The starting design is a 76-residue minibinder modelled against a secreted protein, with two helices resting on a target helix and a neighbouring loop. All structures here are predictions, and every effect on binding comes from a computed assessment of the interface, with no experiment behind it.

Target sequence: MTSAAERPLLFLDVDGPLIPFGTSPDHPQAAATGAPTPADQGNPLLERLDPGIGPRLLALGCDLVWATTWMEKANEVVAPRIGLPNLPVADWPDTAADAGPDPRGLHWKTRRLVEWAAGRPFIWVDDEISSMDRLWVAAQHPGPSLLHRVEPARGLTDADLSAITDWLDLVTPR

Starting binder sequence: HIPTRRVRLINAETGRIVDSSITEAAYDILRELFVAEVTREDGLLVITLTPETPEEKELLRNYLDWPEAEERRAAQ

Backbone model:
């Protein structure tokens, strides 16, 4: 009732972690070399979604929050394909990503995610996290945080989920 | 509440000196990213950071300048 710590937040990006992109030995620009796509080619990237990842993310025991330029479209399009319910969406202006990175290397999401977290423990899963983001958050956020960069060509892997789980075990003992 | 410690950070490449209060997490990250030599002067922990690559040099300059840049940004 009164002494329970809030569950950690997990800020979840779409492009990279859930929809892998870029060239790797495992995923060479597959869309460019794959079979012809159906007439509904508006978003062939959705075929890259792992339908089983949502339940695995829910099992982490965090309050999941979309932290993506997809914004509410993540709920409309991505969540149902991967087995997530509607999640809260971290708000920012539509043009925030267009400003580009801060010259000092801070990601454009970073300040707003710390504000949104409001002191709660949080994890941020994204492919664009830099060392400056890690240093800045460590200095500015009054609670625990994990800034977990995923390789965009692979997206979230079992190893990533294991690392997140290990961190959660350290900071939220029962 | 996360405890902090007063430290003197020195960029070994440029000679820039910044007194700061940092968390254990920030200290661990700095040791991960840079070659760090730790000494004491009059009870003050002095951390001398040596960046080796161009990326590390830019990162360290940006990090050490961040408090001043934040004050100017907030004042505008």
């Amino acid at each position: 009732m009164t002494s329970a710590a809030e569950r950690p937040l997990l800020f979840l990006d779409v492009d990279g972690p859930l929809i892998p992109f870029g060239t790797s030995p495992d995923h060479p620009q597959a869309a460019a070399t794959g079979a012809p796509t159906p007439a509904d080619q508006g978003n062939p990237l959705l075929e890259r979604l792992d339908p089983g990842i949502g339940p695995r993310l829910l099992a982490l025991g965090c309050d999941l929050v979309w932290a993506t330029t997809w914004m509410e479209k993540a709920n409309e399009v991505v969540a149902p394909r991967i087995g997530l319910p509607n999640l809260p969406v971290a708000d920012w202006p539509d043009t925030a990503a267009d400003a580009g990175p801060d010259p000092r290397g801070l990601h454009w999401k970073t300040r707003r995610l710390v504000e949104w977290a409001a002191g709660r423990p949080f994890i941020w899963v994204d492919d664009e996290i830099s060392s400056m983001d890690r240093l800045w958050v460590a200095a500015q956020h009054p609670g625990p945080s994990l800034l977990h960069r995923v390789e965009p060509a692979r997206g979230l892997t079992d190893a990533d989920l294991s690392a997140i789980t290990d961190w959660l075990d350290l900071v939220t003992p029962r | 509440h996360i405890p902090t410690r007063r430290v003197r950070l020195i960029n070994a490449e440029t000679g820039r000196i910044v007194d700061s209060s940092i968390t254990e997490a920030a200290y661990d990250i700095l040791r991960e990213l840079f070659v760090a030599e730790v000494t004491r002067e009059d009870g003050l922990l002095v951390i001398t950071l040596t960046p080796e690559t161009p990326e590390e040099k830019e990162l360290l300059r940006n990090y050490l300048d961040w408090p001043e840049a934040e004050e100017r940004r907030a004042a505008q």

From the binder's first helix, Ile29, Leu30 and Leu33 gather around the target's Leu135, while Glu32 forms a salt bridge with the target's Arg134. From the second, Leu59 and Tyr63 cover the target's Met132, and Trp66 lies among the target's Arg104, Leu106, Arg111, Met132 and Trp136. The binder's Asn62 hydrogen-bonds to the backbone of the target's Arg104, and its Glu70 and Arg73 both sit near the target's Arg111. Two binder loop residues complete the interface: Ile2 rests on the target's Pro142 and Gly143, and Thr23 hydrogen-bonds to the backbone of the target's Ala138.

The first trial, p.Glu58Arg, ranks lower than the starting design. Glu58, in the binder's second helix, has no consistent contact with the target, and the arginine variant cannot be placed with confidence, so contacts do not explain the loss. One possibility is that added positive charge is unwelcome near a target surface bearing several arginines.

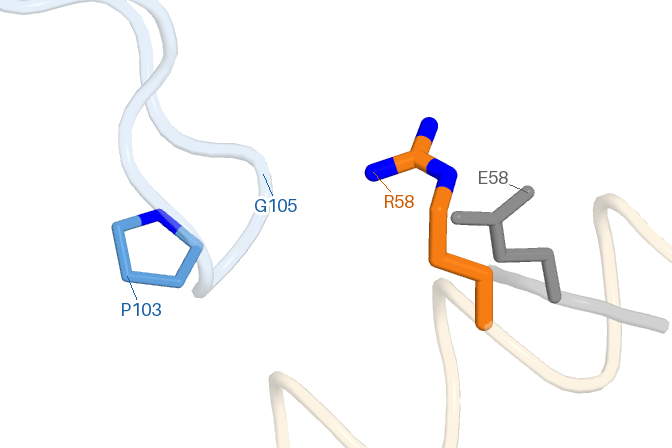
The p.Glu58Arg site near the target's Pro103 and Gly105, with the old side chain in gray, the new one in orange and target residues in blue. Only one of the repeated predictions is pictured each time, with dashes for its possible hydrogen bonds; only those that persist from model to model count as bonds in the text.

With p.Tyr63Arg, predicted binding is weaker. The binder's Tyr63 lays its ring against the target's Met132 and Leu135, and no reliable pose emerges once it is replaced. Arginine probably serves this patch poorly because it exchanges a broad aromatic surface for a flexible chain whose charged tip needs water or an acidic partner.

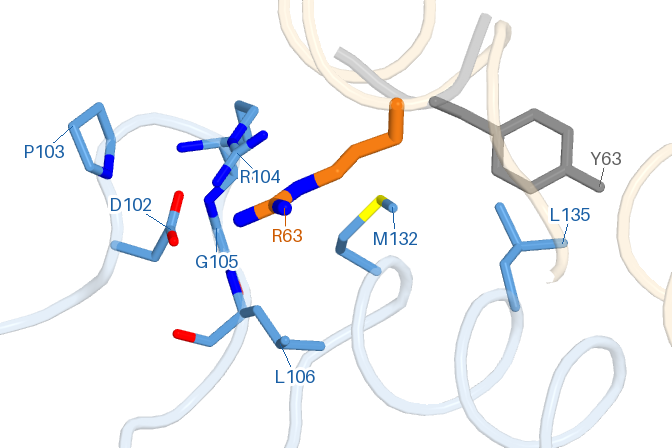
The p.Tyr63Arg variant overlaid on the earlier pose, with the target's Met132, Leu135 and loop from Asp102 to Leu106.

The pair p.Ile29Gln + p.Leu59Gln is inferior by the score. In the binder, Ile29 contacts the target's Arg134 and Leu135, and Leu59 contacts the target's Ser131 and Met132. The variant's placement is uncertain. Polar amides are plausibly poor replacements for this hydrocarbon packing, although the trial cannot divide the loss between them.

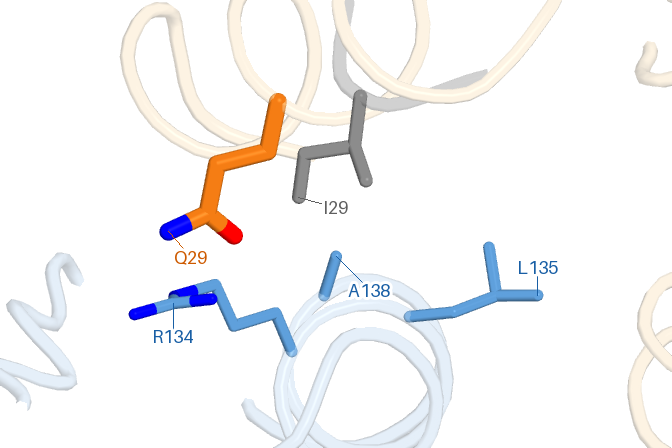
The p.Ile29Gln site beside the target's Arg134, Leu135 and Ala138.

For p.Arg73Glu, the predicted effect is positive. Arg73, in the binder's second helix, holds a positive charge close to the target's Arg111, whereas Glu73 makes no lasting target contact. The gain therefore seems to come from relieving repulsion, since no new salt bridge appears at this position. This variant becomes the current lead.

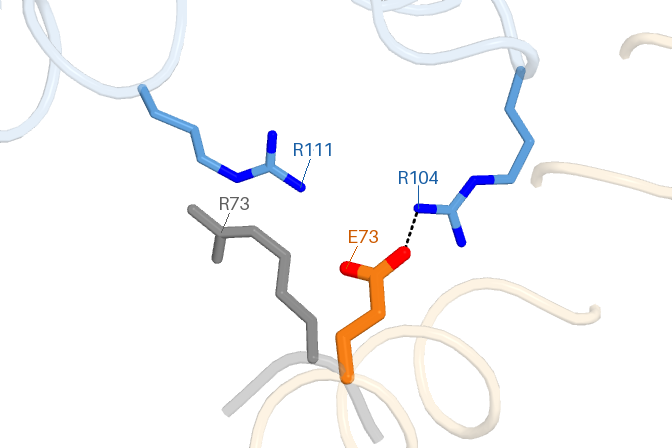
The p.Arg73Glu site with the target's Arg104 and Arg111.

The combination p.Glu52Gln + p.Leu60Ala ranks below the current lead. Neither the binder's loop residue Glu52 nor its second-helix Leu60 touches the target consistently, and the variant has no dependable pose. Contacts offer no explanation. Shortening a leucine might loosen the binder's own core, but the lost charge could matter as well.

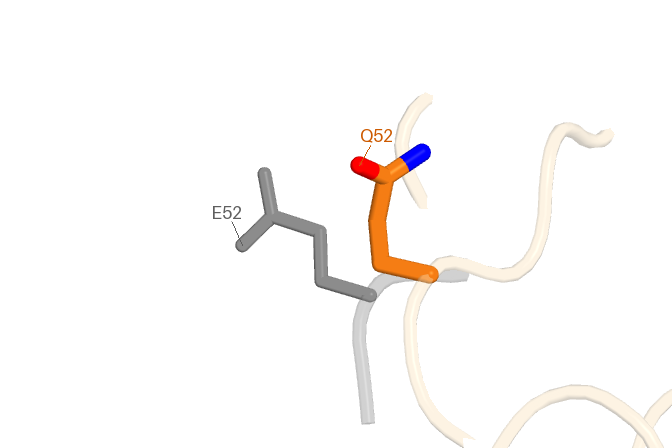
The p.Glu52Gln site, with no target residue close enough to be drawn.

Predicted binding is much weaker with p.Glu58Arg + p.Asn62Ser. The binder's Asn62 leans on the target's Arg104 in the current lead, while Glu58 still has no regular partner, and the variant is not confidently positioned. Serine may be too short to maintain the loop contact. However, Arg58 was already unfavorable alone in the starting design, so the drop cannot be assigned to serine.

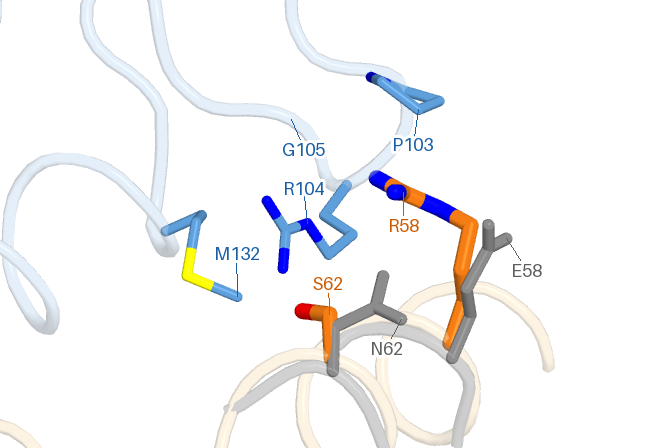
The p.Glu58Arg + p.Asn62Ser variant superposed on the earlier pose, near the target's Pro103, Arg104, Gly105 and Met132.

The substitution p.Trp66Ile is expected to hurt considerably. In the current lead, the binder's Trp66 reaches the target's Asp102, Arg104 and Leu106 on one side and its Met132 and Trp136 on the other. With isoleucine, the model finds no convincing arrangement. Hydrophobicity alone appears insufficient, as a compact branched side chain cannot span the same distance as an indole ring.

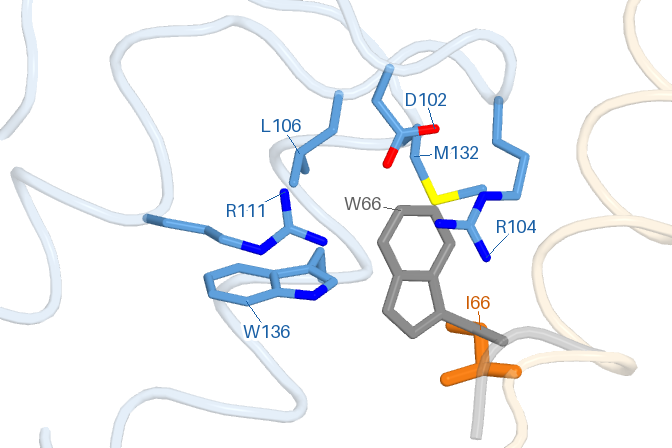
The p.Trp66Ile variant placed on the earlier pose, among the target's Asp102, Arg104, Leu106, Arg111, Met132 and Trp136.

Next, p.Ile29Thr has a negative predicted effect. The binder's Ile29 sits against the target's Arg134 and Leu135, and the threonine variant lacks a trustworthy pose. Threonine keeps the branched shape but is smaller and carries a hydroxyl, which may be costly to shield from water beside a leucine.

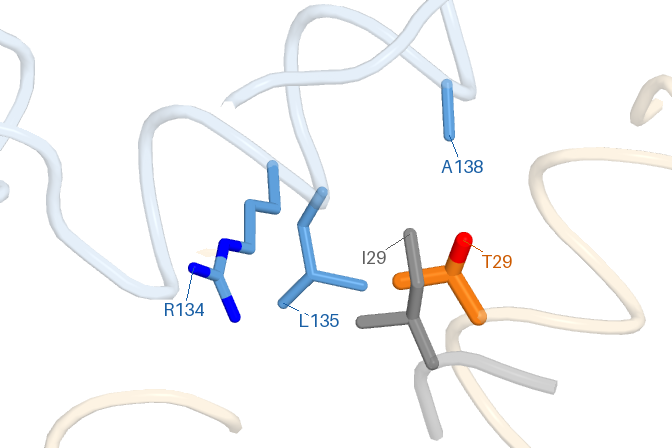
The p.Ile29Thr site facing the target's Arg134, Leu135 and Ala138.

On its own, p.Leu59Gln ranks far lower than the current lead. The binder's Leu59 now touches the target's Ser131, Met132 and Leu135, and with glutamine the docking becomes uncertain. This isolates one half of the earlier glutamine pair and suggests that the position needs a nonpolar surface against the target helix.

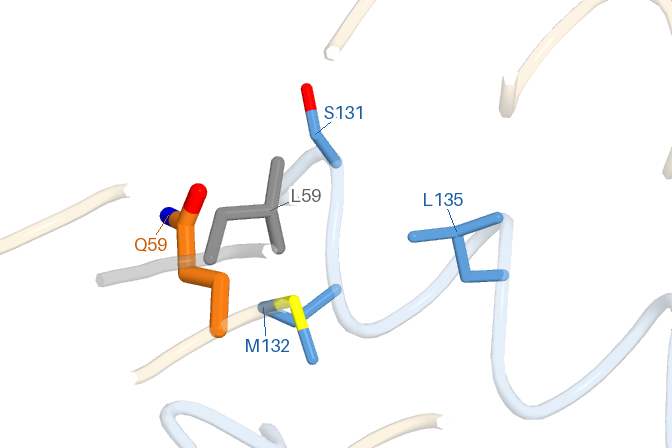
The p.Leu59Gln site with the target's Ser131, Met132 and Leu135.

The variant p.Leu59Phe + p.Trp66Asp is markedly inferior by the score. It alters both of these binder contacts with the target's Met132, and no secure pose results. Aspartate gives up the large ring that joins the target's loop and helix, which could suffice to explain the loss. Whether phenylalanine would fit at position 59 remains open.

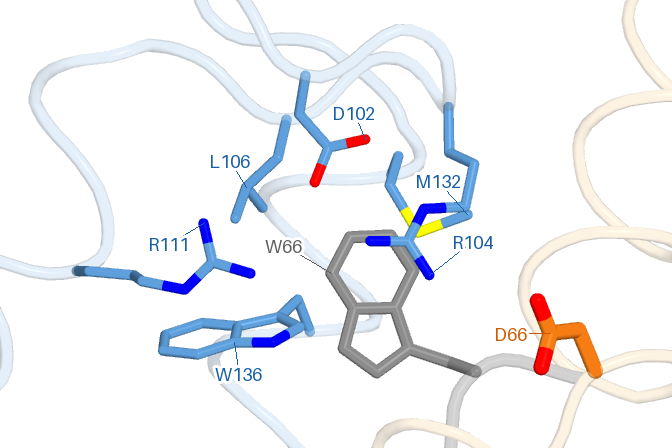
The p.Trp66Asp site overlaid on the earlier pose, with the target's Asp102, Arg104, Leu106, Arg111, Met132 and Trp136.

With p.Ala26Asp, the predicted effect is strongly negative. Ala26, in the binder's first helix, only grazes the target's Ala138, yet the variant cannot be docked reliably. A light contact can still mark a tight space, and a larger, charged group may have neither room nor a partner there.

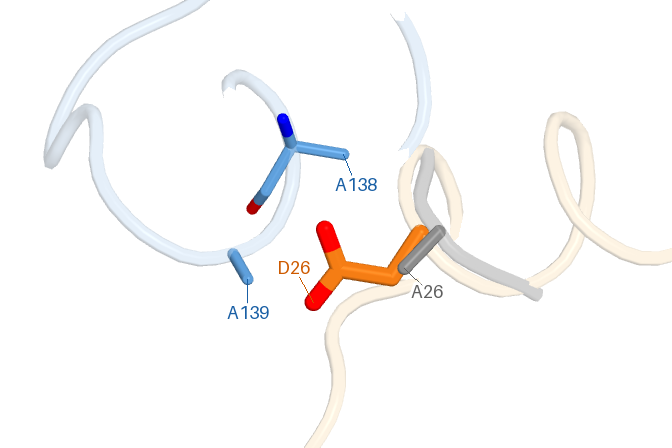
The p.Ala26Asp variant set on the earlier pose, beside the target's Ala138 and Ala139.

The pair p.Ala26Ser + p.Glu32Trp also ranks far lower. It puts a hydroxyl on the binder residue next to the target's Ala138 and removes the carboxylate that pairs with the target's Arg134. The resulting pose is uncertain. Either substitution could be responsible, so the value of the salt bridge is not established separately.

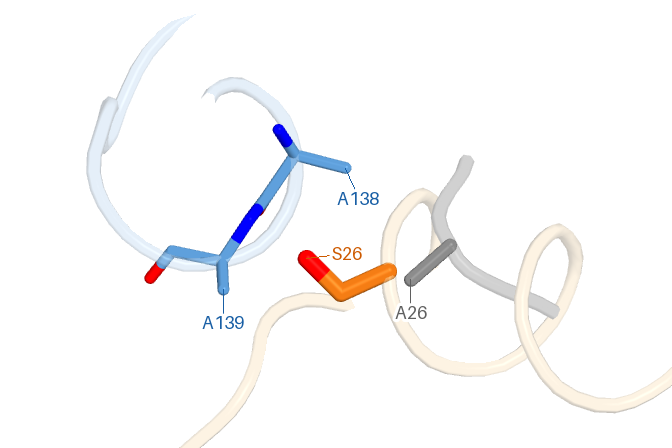
The p.Ala26Ser site near the target's Ala138 and Ala139.

For p.Trp66Tyr, predicted binding is much weaker. The binder's tryptophan spans the target's loop and its Met132 and Trp136, while tyrosine yields no well-defined placement. Aromatic character is apparently not enough either, which points to the size and shape of the fused rings.

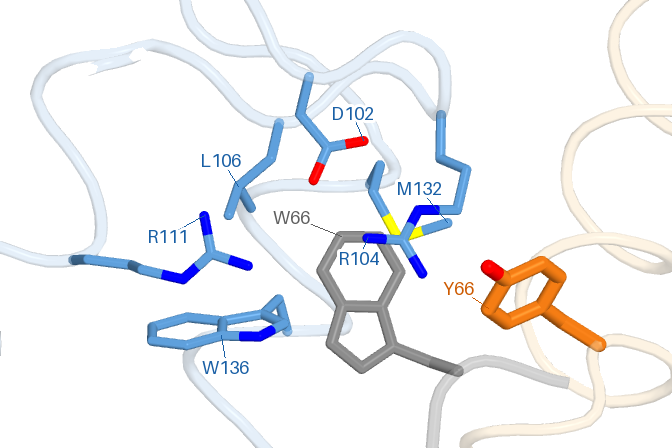
The p.Trp66Tyr variant superposed on the earlier pose, with the target's Asp102, Arg104, Leu106, Arg111, Met132 and Trp136.

The substitution p.Glu70Val is far superior by the score. It removes a salt bridge between the binder's Glu70 and the target's Arg111, and valine has no persistent target contact. Instead, the binder's Glu68 pairs with Arg111 and hydrogen-bonds to the target's Trp136 and, through its own backbone, to the target's Gln140. Meanwhile, the binder's Leu59 loses touch with the target's Leu135, and its Trp66 with the target's Asp102. The inference is that giving up one ion pair lets this end of the second helix settle more favorably. Val70 joins Glu73 in the current lead.

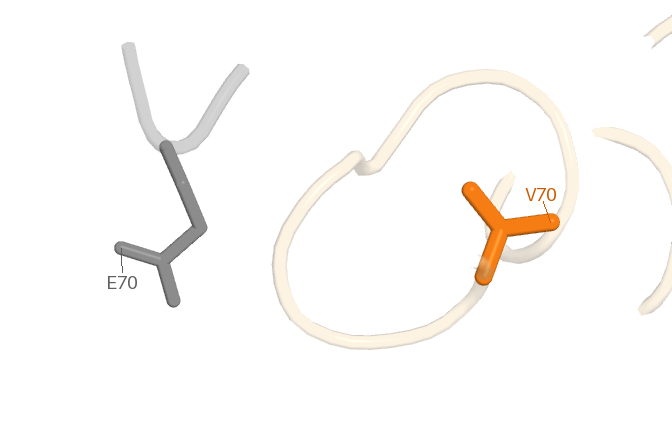
The p.Glu70Val site, with the old binder laid onto the new pose and no target residue near enough to be drawn.

The combination p.Ile29Val + p.Pro67Ile is expected to help. The binder's Val29 keeps isoleucine's contacts with the target's Arg134 and Leu135, while position 67, in the second helix, has no regular target contact before or after. The pose shifts. The binder's Thr23 hydrogen-bonds to the backbone of the target's Ala138, and its Ala25 comes to rest on that residue. The binder's Trp66 leaves the target's Arg104 and Leu106 and gains a hydrogen bond to the backbone of the target's Pro101, while the binder's Ile2 loses the target's Gly143. Removing proline may regularize the helix, and valine may allow a closer approach, but neither can be credited alone. Both are carried into the current lead.

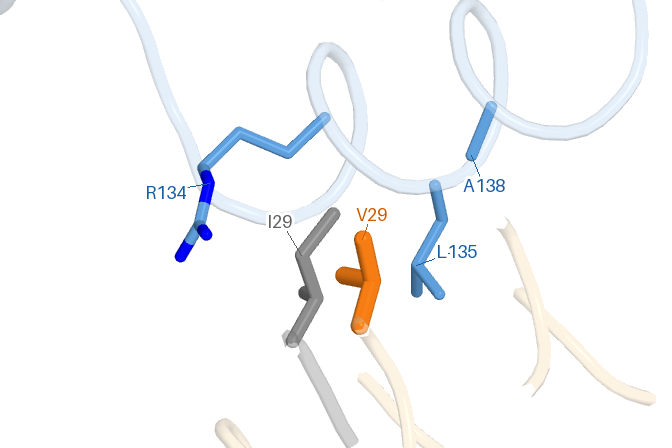
The p.Ile29Val site against the target's Arg134, Leu135 and Ala138.

The variant p.Trp66Phe ranks far below the current lead. In the shifted pose, the binder's Trp66 contacts the target's Pro101, Asp102, Pro103, Trp136 and Ala139. Phenylalanine retains Pro103 and Trp136 and reaches the target's Gln140, but loses the other contacts and the hydrogen bond to Pro101. Its smaller ring has no NH donor, so both reduced coverage and the missing bond probably contribute.

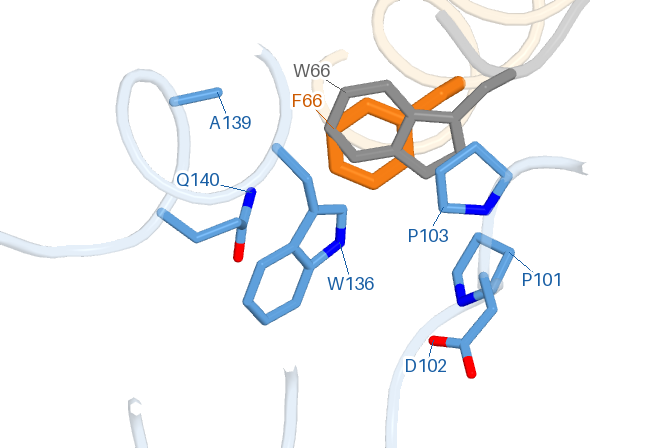
The p.Trp66Phe site among the target's Pro101, Asp102, Pro103, Trp136, Ala139 and Gln140.

The best design overall carries p.Ile29Val + p.Pro67Ile + p.Glu70Val + p.Arg73Glu. It ranks far higher than the starting design, and its interface is predicted with confidence, although the Glu68 interactions seen earlier are not among its consistent contacts.

Final binder sequence: HIPTRRVRLINAETGRIVDSSITEAAYDVLRELFVAEVTREDGLLVITLTPETPEEKELLRNYLDWIEAVEREAAQ

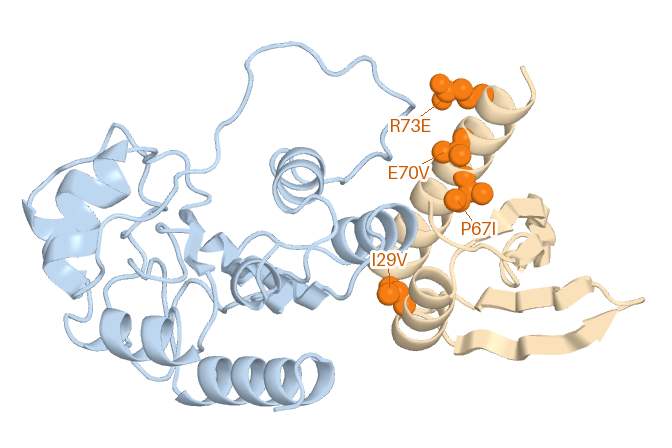
The whole final complex, with the target in pale blue, the binder in pale orange and side chains that differ from the start as orange spheres.

For this target, the predictions favor a nonpolar binder face over the helix bearing Ser131, Met132 and Leu135, supplied by Val29, Leu30, Leu33, Leu59 and Tyr63. They most clearly favor tryptophan at binder position 66, where it joins the target's Pro101 loop to Trp136 and where every replacement tried ranks far lower. Around this center, the best model keeps the binder's Glu32 paired with the target's Arg134, Asn62 against the target's Arg104, and Thr23 and small alanines beside the target's Ala138.

The predictions disfavor polar or charged replacements at binder positions 26, 29, 59 and 63, arginine at 58, and positive charge near the target's Arg111. They prefer valine to the salt-bridging glutamate at binder position 70, so an ion pair in one model is not necessarily worth preserving if the neighbouring helix can fit better without it.